Target, a single-stranded DNA-binding protein from Actinomycetes: MLPRVQHHFRVVSEPGLALYNQGTKINVPVLSLRLAANKSRYSDVTHRWEDVSALFVDAELWDRNAVALAEVITKGALVYVTGDWVTDEWKARDGSKRSKIKIRANAVYPIGRVPAGRTSSGGSDDDEPPF

Starting design, a 70-residue minibinder: SIEEEIDRAHREIERQLERRERRAKRKGEFPRASRRQIRFLRMRYGYEEHVEQGGDPEDFERPFRRWKRQ

The site lay mainly on the target's β-strands. In binder helix 1, His10, Glu14, Glu18 and Glu21 made hydrogen bonds to a surface that included target Gln6, Tyr80, Thr82 and Tyr109. A binder loop rested on target Asn65, Leu69 and Tyr109, and helix 2 ran from target Ile111 past His8 to Trp49.

All structures and binding effects described here were predicted by computation, and none was measured. Each trial was built on and compared with the template, the best design up to that point.

## Trial 1: E49D

Against the template, the E49D variant lost on predicted affinity. Glu49, in binder helix 2, had formed a salt bridge with target Arg118, whereas Asp49 made no lasting contact. Aspartate carries the same charge on a shorter side chain and probably could not reach the arginine in this pose.

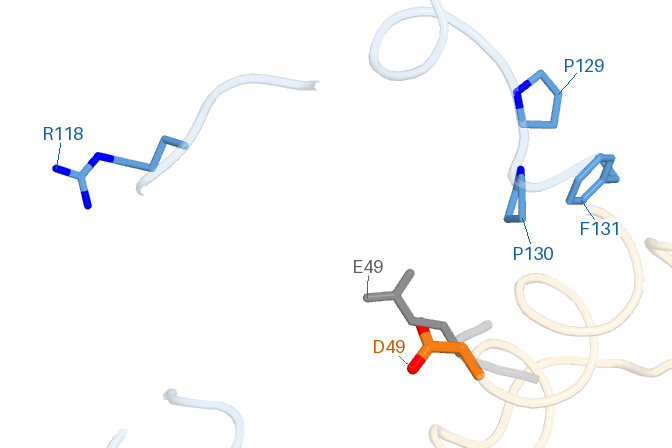
E49D near target Arg118 and Phe131, with the old side chain gray, the new one orange and target residues blue. The close-ups each come from a single predicted structure, whose polar contacts are dashed; the text follows the consensus of the predictions, so the two can differ.

## Trial 2: Q53R

With Q53R applied in helix 2, binding was predicted to be enhanced. Like the glutamine, Arg53 lay against target Trp49, and its longer side chain may have covered the indole ring better. Binder Phe60 also gained contact with target Phe131, while the Glu49 salt bridge disappeared, so the source of the gain was uncertain. This variant became the template.

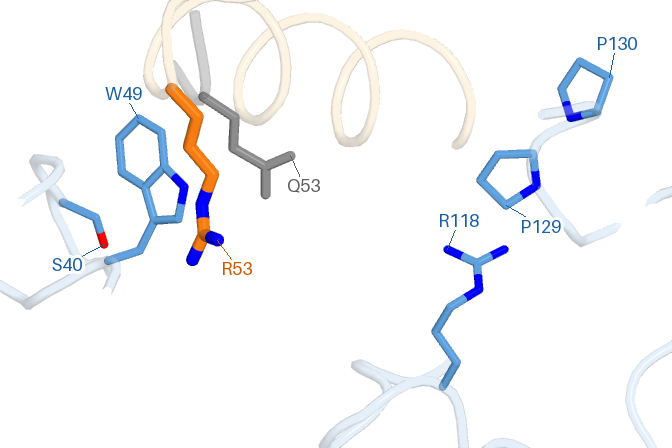
Q53R with target Ser40, Trp49 and Arg118.

## Trial 3: E21L and E29W

Following E21L in helix 1 and E29W in the loop, the modelled complex was far less stable, and the binder could not be placed reliably. Glu21 had been hydrogen-bonded to target Thr82 and Tyr109, which a leucine side chain cannot do. Glu29 had made no persistent contact, but a bulky tryptophan could have disturbed the loop. The two effects could not be separated.

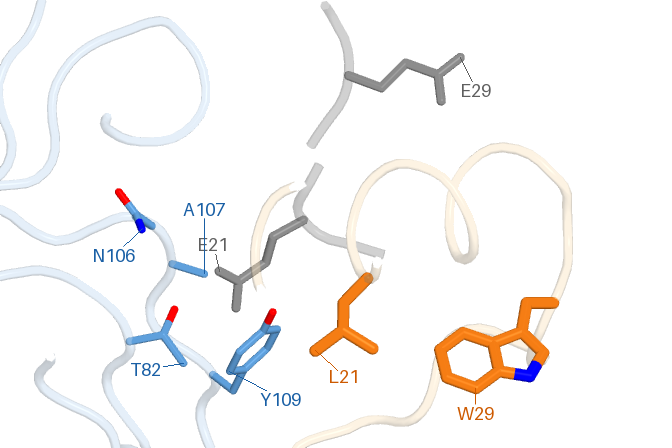
E21L and E29W laid onto the template's pose, with target Thr82, Asn106, Ala107 and Tyr109.

## Trial 4: F30Y and L41V

The variant carrying F30Y in the loop and L41V in helix 2 roughly tied with the template on predicted affinity. Tyr30 kept the phenylalanine's contacts with target Asn65 and Leu69, extended to Leu61, Asp63 and Ala107, and hydrogen-bonded to the Val108 backbone. Val41 still touched target Tyr80 and Ile111. However, binder Glu14 and Glu21 lost their hydrogen bonds to target Tyr80 and Tyr109, respectively, which may have offset the gains. The template was retained.

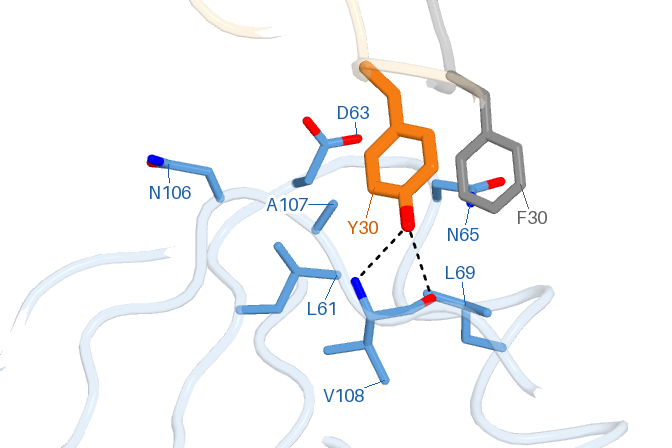
F30Y with target Leu61, Asp63, Asn65, Leu69 and Val108.

## Trial 5: P31Y and A33I

With P31Y and A33I applied in the loop, predicted binding was reduced. Pro31 had touched target Ala107; Tyr31 also reached Asn65, Tyr109 and Phe131 and hydrogen-bonded to the Val108 backbone. Ile33 met target Tyr109 as the alanine had. The broader contact did not explain the decline, although losing the proline's rigidity or crowding the loop might.

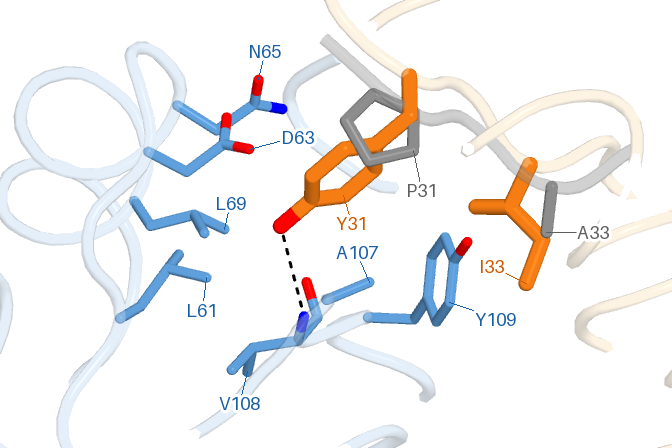
P31Y and A33I with target Asn65, Ala107, Val108 and Tyr109.

## Trial 6: H10Q and E48G

Following H10Q in helix 1 and E48G in helix 2, the complex was computed to be less stable. Gln10 did not maintain the histidine's hydrogen bond to target Tyr80, and Gly48 gave up the glutamate's contact with target His8. The binder shifted, and its Glu21 lost the hydrogen bond to target Tyr109. Either substitution could have been responsible, and glycine also tends to weaken helices.

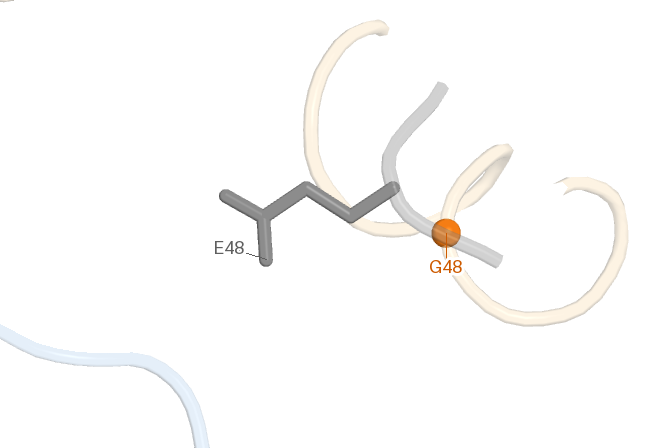
E48G, with the old binder laid onto the new pose and no target residue close enough to draw.

## Trial 7: F60M and R66G

Against the template, the variant with F60M and R66G, both in helix 3, lost on computed affinity. Phe60 had rested on target Phe131 and Arg66 had grazed Pro130, but neither replacement held a contact, and the pose changed. Because these contacts were peripheral, a helix loosened by glycine was also a plausible cause.

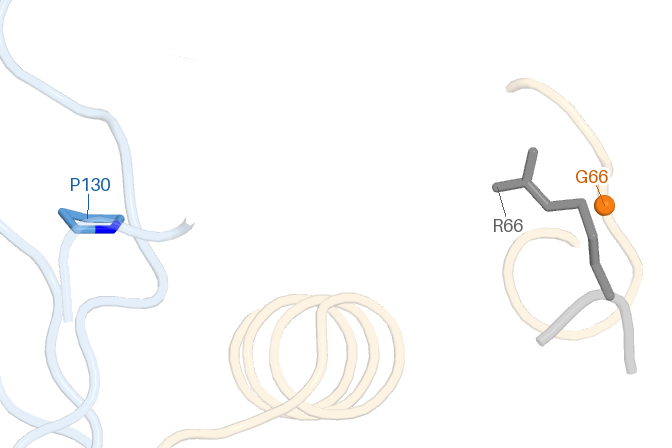
R66G with target Pro130.

## Trial 8: P31D

With P31D applied, binding was expected to be greatly reduced, and no dependable binding arrangement emerged. The substitution put a charge where the loop proline had touched nonpolar target Ala107, and it freed the backbone. Together with trial 5, this suggested that proline helped shape the loop.

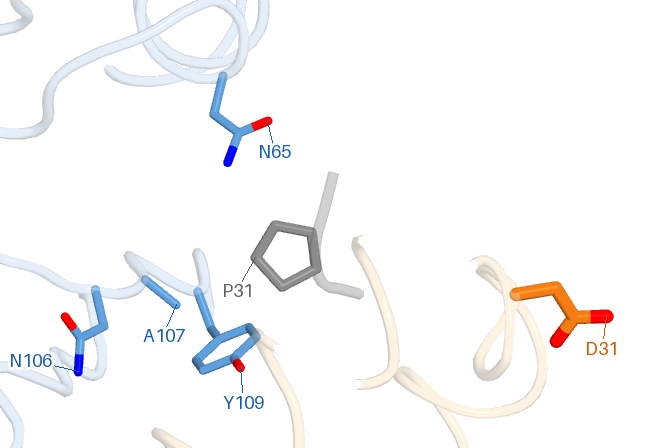
P31D laid onto the template's pose, with target Asn65, Asn106, Ala107 and Tyr109.

## Trial 9: K27A

Following K27A in helix 1, the modelled complex was about equally stable. Neither lysine nor alanine engaged the target. Binder Phe60 lost contact with target Phe131 at no evident cost, suggesting that this contact mattered little. The substitution was not kept.

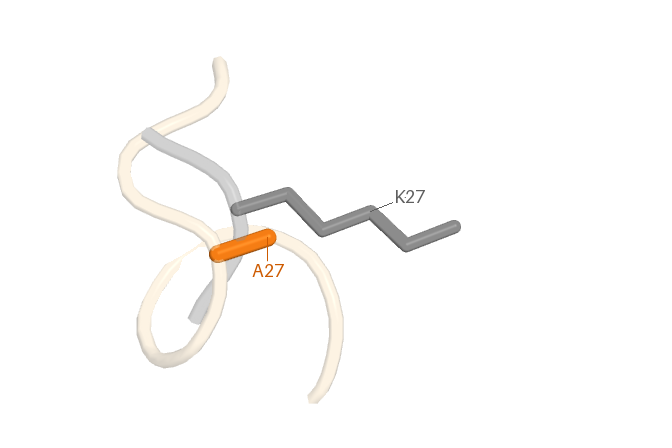
K27A, with no target residue close enough to draw.

## Trial 10: P63K

The P63K variant approximately tied with the template on predicted affinity and was not adopted. This helix 3 position made no sustained target contact with either side chain. Binder Pro31 and Phe60 lost their contacts with target Ala107 and Phe131, so the value of Pro31 probably lay more in loop shape than in that contact.

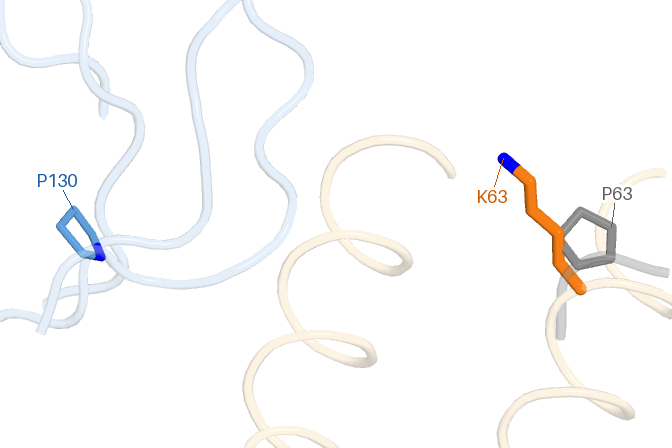
P63K with target Pro130.

## Trial 11: E14D and E29L

With E14D in helix 1 and E29L in the loop, predicted binding was sharply reduced, and the binder's position became uncertain. Glu14 had lain against target Gln6 and hydrogen-bonded to Tyr80, and shortening it may have strained that fit. However, as in trial 3, the noncontacting Glu29 had also become hydrophobic, so neither substitution could be singled out.

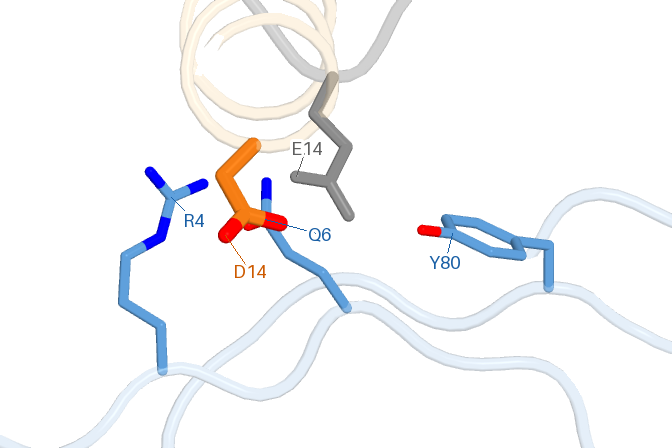
E14D laid onto the template's pose, with target Arg4, Gln6 and Tyr80.

## Trial 12: E21A

Following E21A in helix 1, the complex was predicted to be less stable. The glutamate's hydrogen bonds to target Thr82 and Tyr109 and its contact with Ala107 gave way to a marginal approach to Asn106 and Tyr109. This single substitution supported a need for a long polar side chain here, consistent with trial 3.

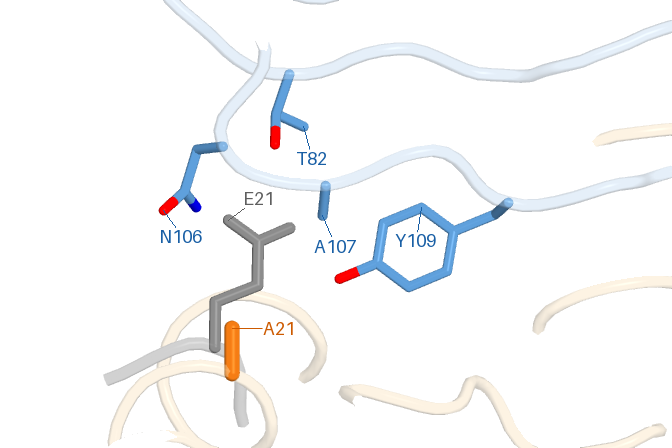
E21A with target Thr82, Asn106, Ala107 and Tyr109.

## Trial 13: R53M

Against the template, the R53M variant was about level on computed affinity. Methionine lay against target Trp49 as arginine had, implying that a long side chain able to cover the ring mattered more than positive charge in this template. Arg53 was retained.

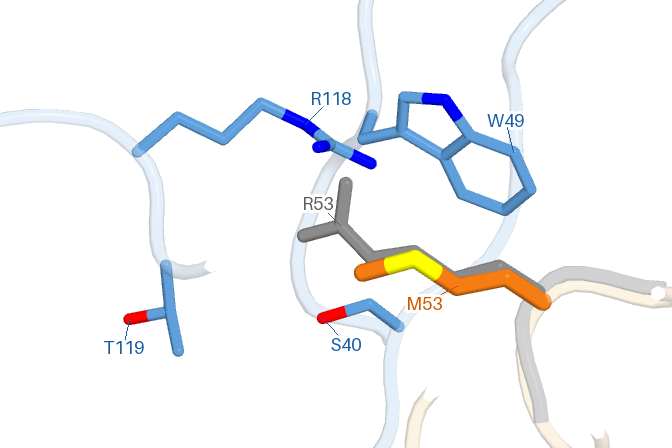
R53M with target Ser40, Trp49 and Arg118.

## Trial 14: Y47F

With Y47F applied in helix 2, binding was presumably maintained, as the prediction changed little. Neither aromatic residue made a lasting target contact, so the hydroxyl appeared dispensable. The template stayed unchanged.

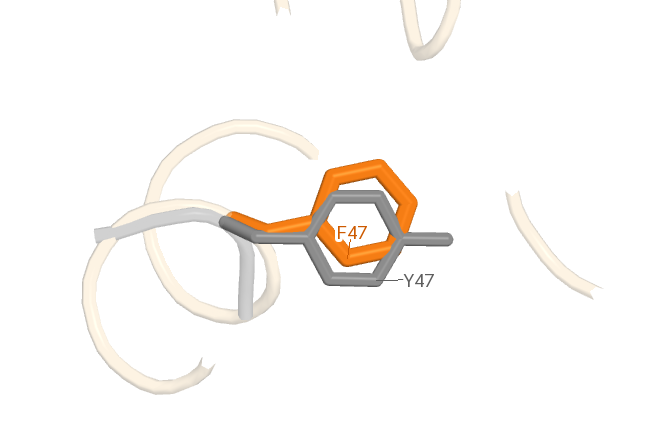
Y47F, with the old binder laid onto the new pose and no target residue close enough to draw.

## Trial 15: L41F

Following L41F in helix 2, the modelled complex was less stable. Phenylalanine met the same target residues as leucine, Tyr80 and Ile111, but binder Glu21 lost contact with target Ala107. Since the smaller valine had been tolerated alongside F30Y, the ring was probably too bulky for this space.

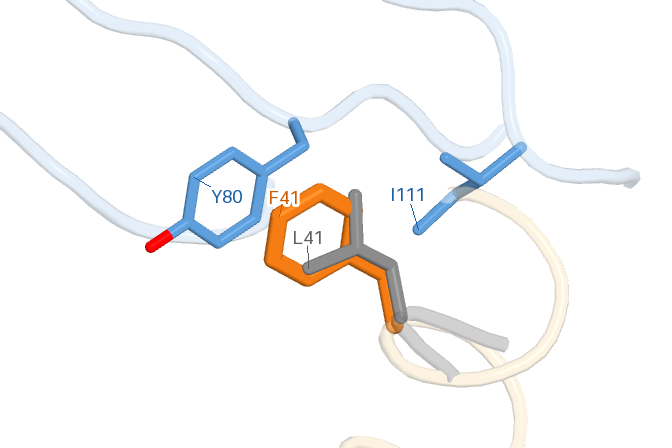
L41F with target Tyr80 and Ile111.

## Trial 16: E14D and R66V

The variant with E14D in helix 1 and R66V in helix 3 lost heavily to the template on predicted affinity. Asp14 preserved the contact with target Gln6 and the hydrogen bond to Tyr80, while Val66 lost a faint contact with target Pro130. The binder moved, and its Pro31 and Phe60 disengaged. These changes did not readily explain so large a loss. Both E14D variants fared very poorly, which implicated the shorter side chain without isolating it.

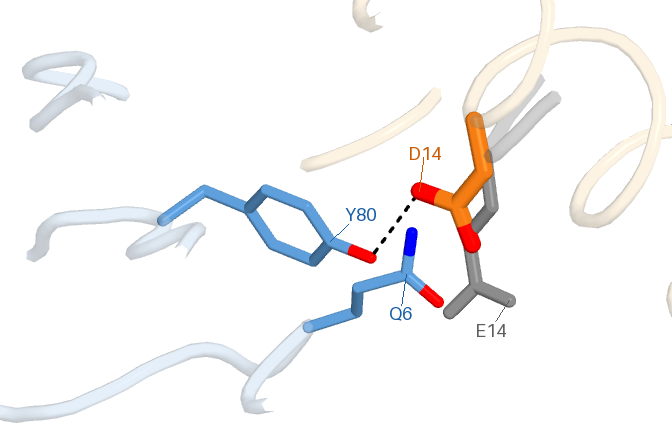
E14D with target Gln6 and Tyr80.

## Trial 17: Y45A and E49D

With Y45A and E49D applied in helix 2, predicted binding was enhanced. Ala45 kept the tyrosine's contact with target His8 but not with Leu78. Glu49 had been unengaged in this template, and Asp49 sat near the like-charged target Asp51. The binder shifted, bringing its Arg53 into a hydrogen bond with target Ser40 and its Lys25 close to the like-charged target Arg64.

Removing the tyrosine ring may have let helix 2 settle into a better position despite these repulsions. E49D alone had been unfavorable in trial 1, but in a different template, so neither substitution could be given the credit. Both were kept.

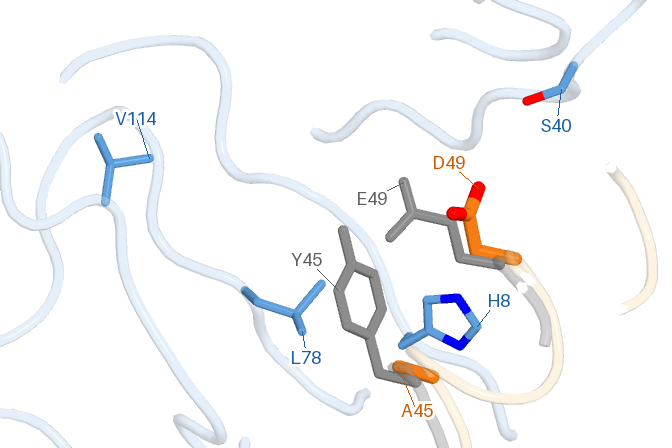
Y45A and E49D with target His8, Ser40, Leu78 and Val114.

## The resulting design

The best design overall carried Y45A, E49D and Q53R: SIEEEIDRAHREIERQLERRERRAKRKGEFPRASRRQIRFLRMRAGYEDHVERGGDPEDFERPFRRWKRQ

Its predicted binding was far better than that of the starting design, and its interface was modelled with confidence. Binder Arg53 lay against target Trp49, hydrogen-bonded to Ser40 and formed a salt bridge with Asp51.

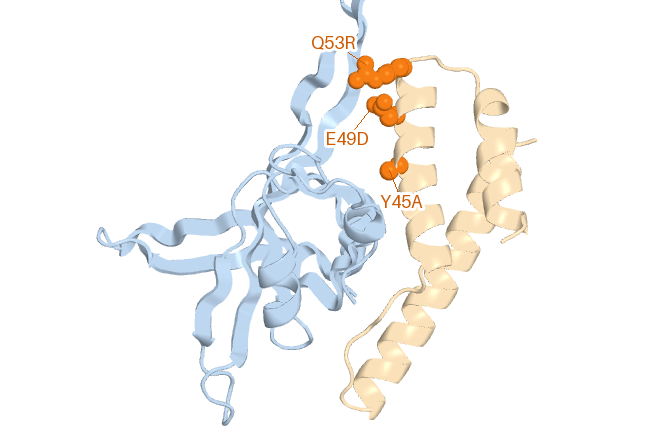
The whole final complex, with the target pale blue, the binder pale orange and side chains that differ from the start as orange spheres.

## What the predictions favored

On helix 1, the predictions favored polar side chains long enough to reach the target's strands. The clearest case was Glu21, which bonded to target Thr82, Asn106 and Tyr109. His10 and Glu14, both bonded to target Tyr80, also appeared worth keeping, although they were changed only in pairs of substitutions. In the loop, the preferred residues were proline at 31 and, less certainly, an aromatic at 30 and a small side chain at 33.

On helix 2, the predictions favored a modest aliphatic residue at 41 against target Tyr80 and Ile111, and a long side chain at 53 over target Trp49. Alanine at 45, facing target His8, was favored in combination with Asp49. Binder positions 27, 47 and 63 tolerated the substitutions tried.

The changes to avoid were nonpolar residues at 21, replacement of Pro31 and an aromatic ring at 41. Shortening Glu14, making position 29 hydrophobic, replacing Arg66 and placing glycine in a helix were also suspect, though none was tested alone. Added contacts did not by themselves improve predicted binding.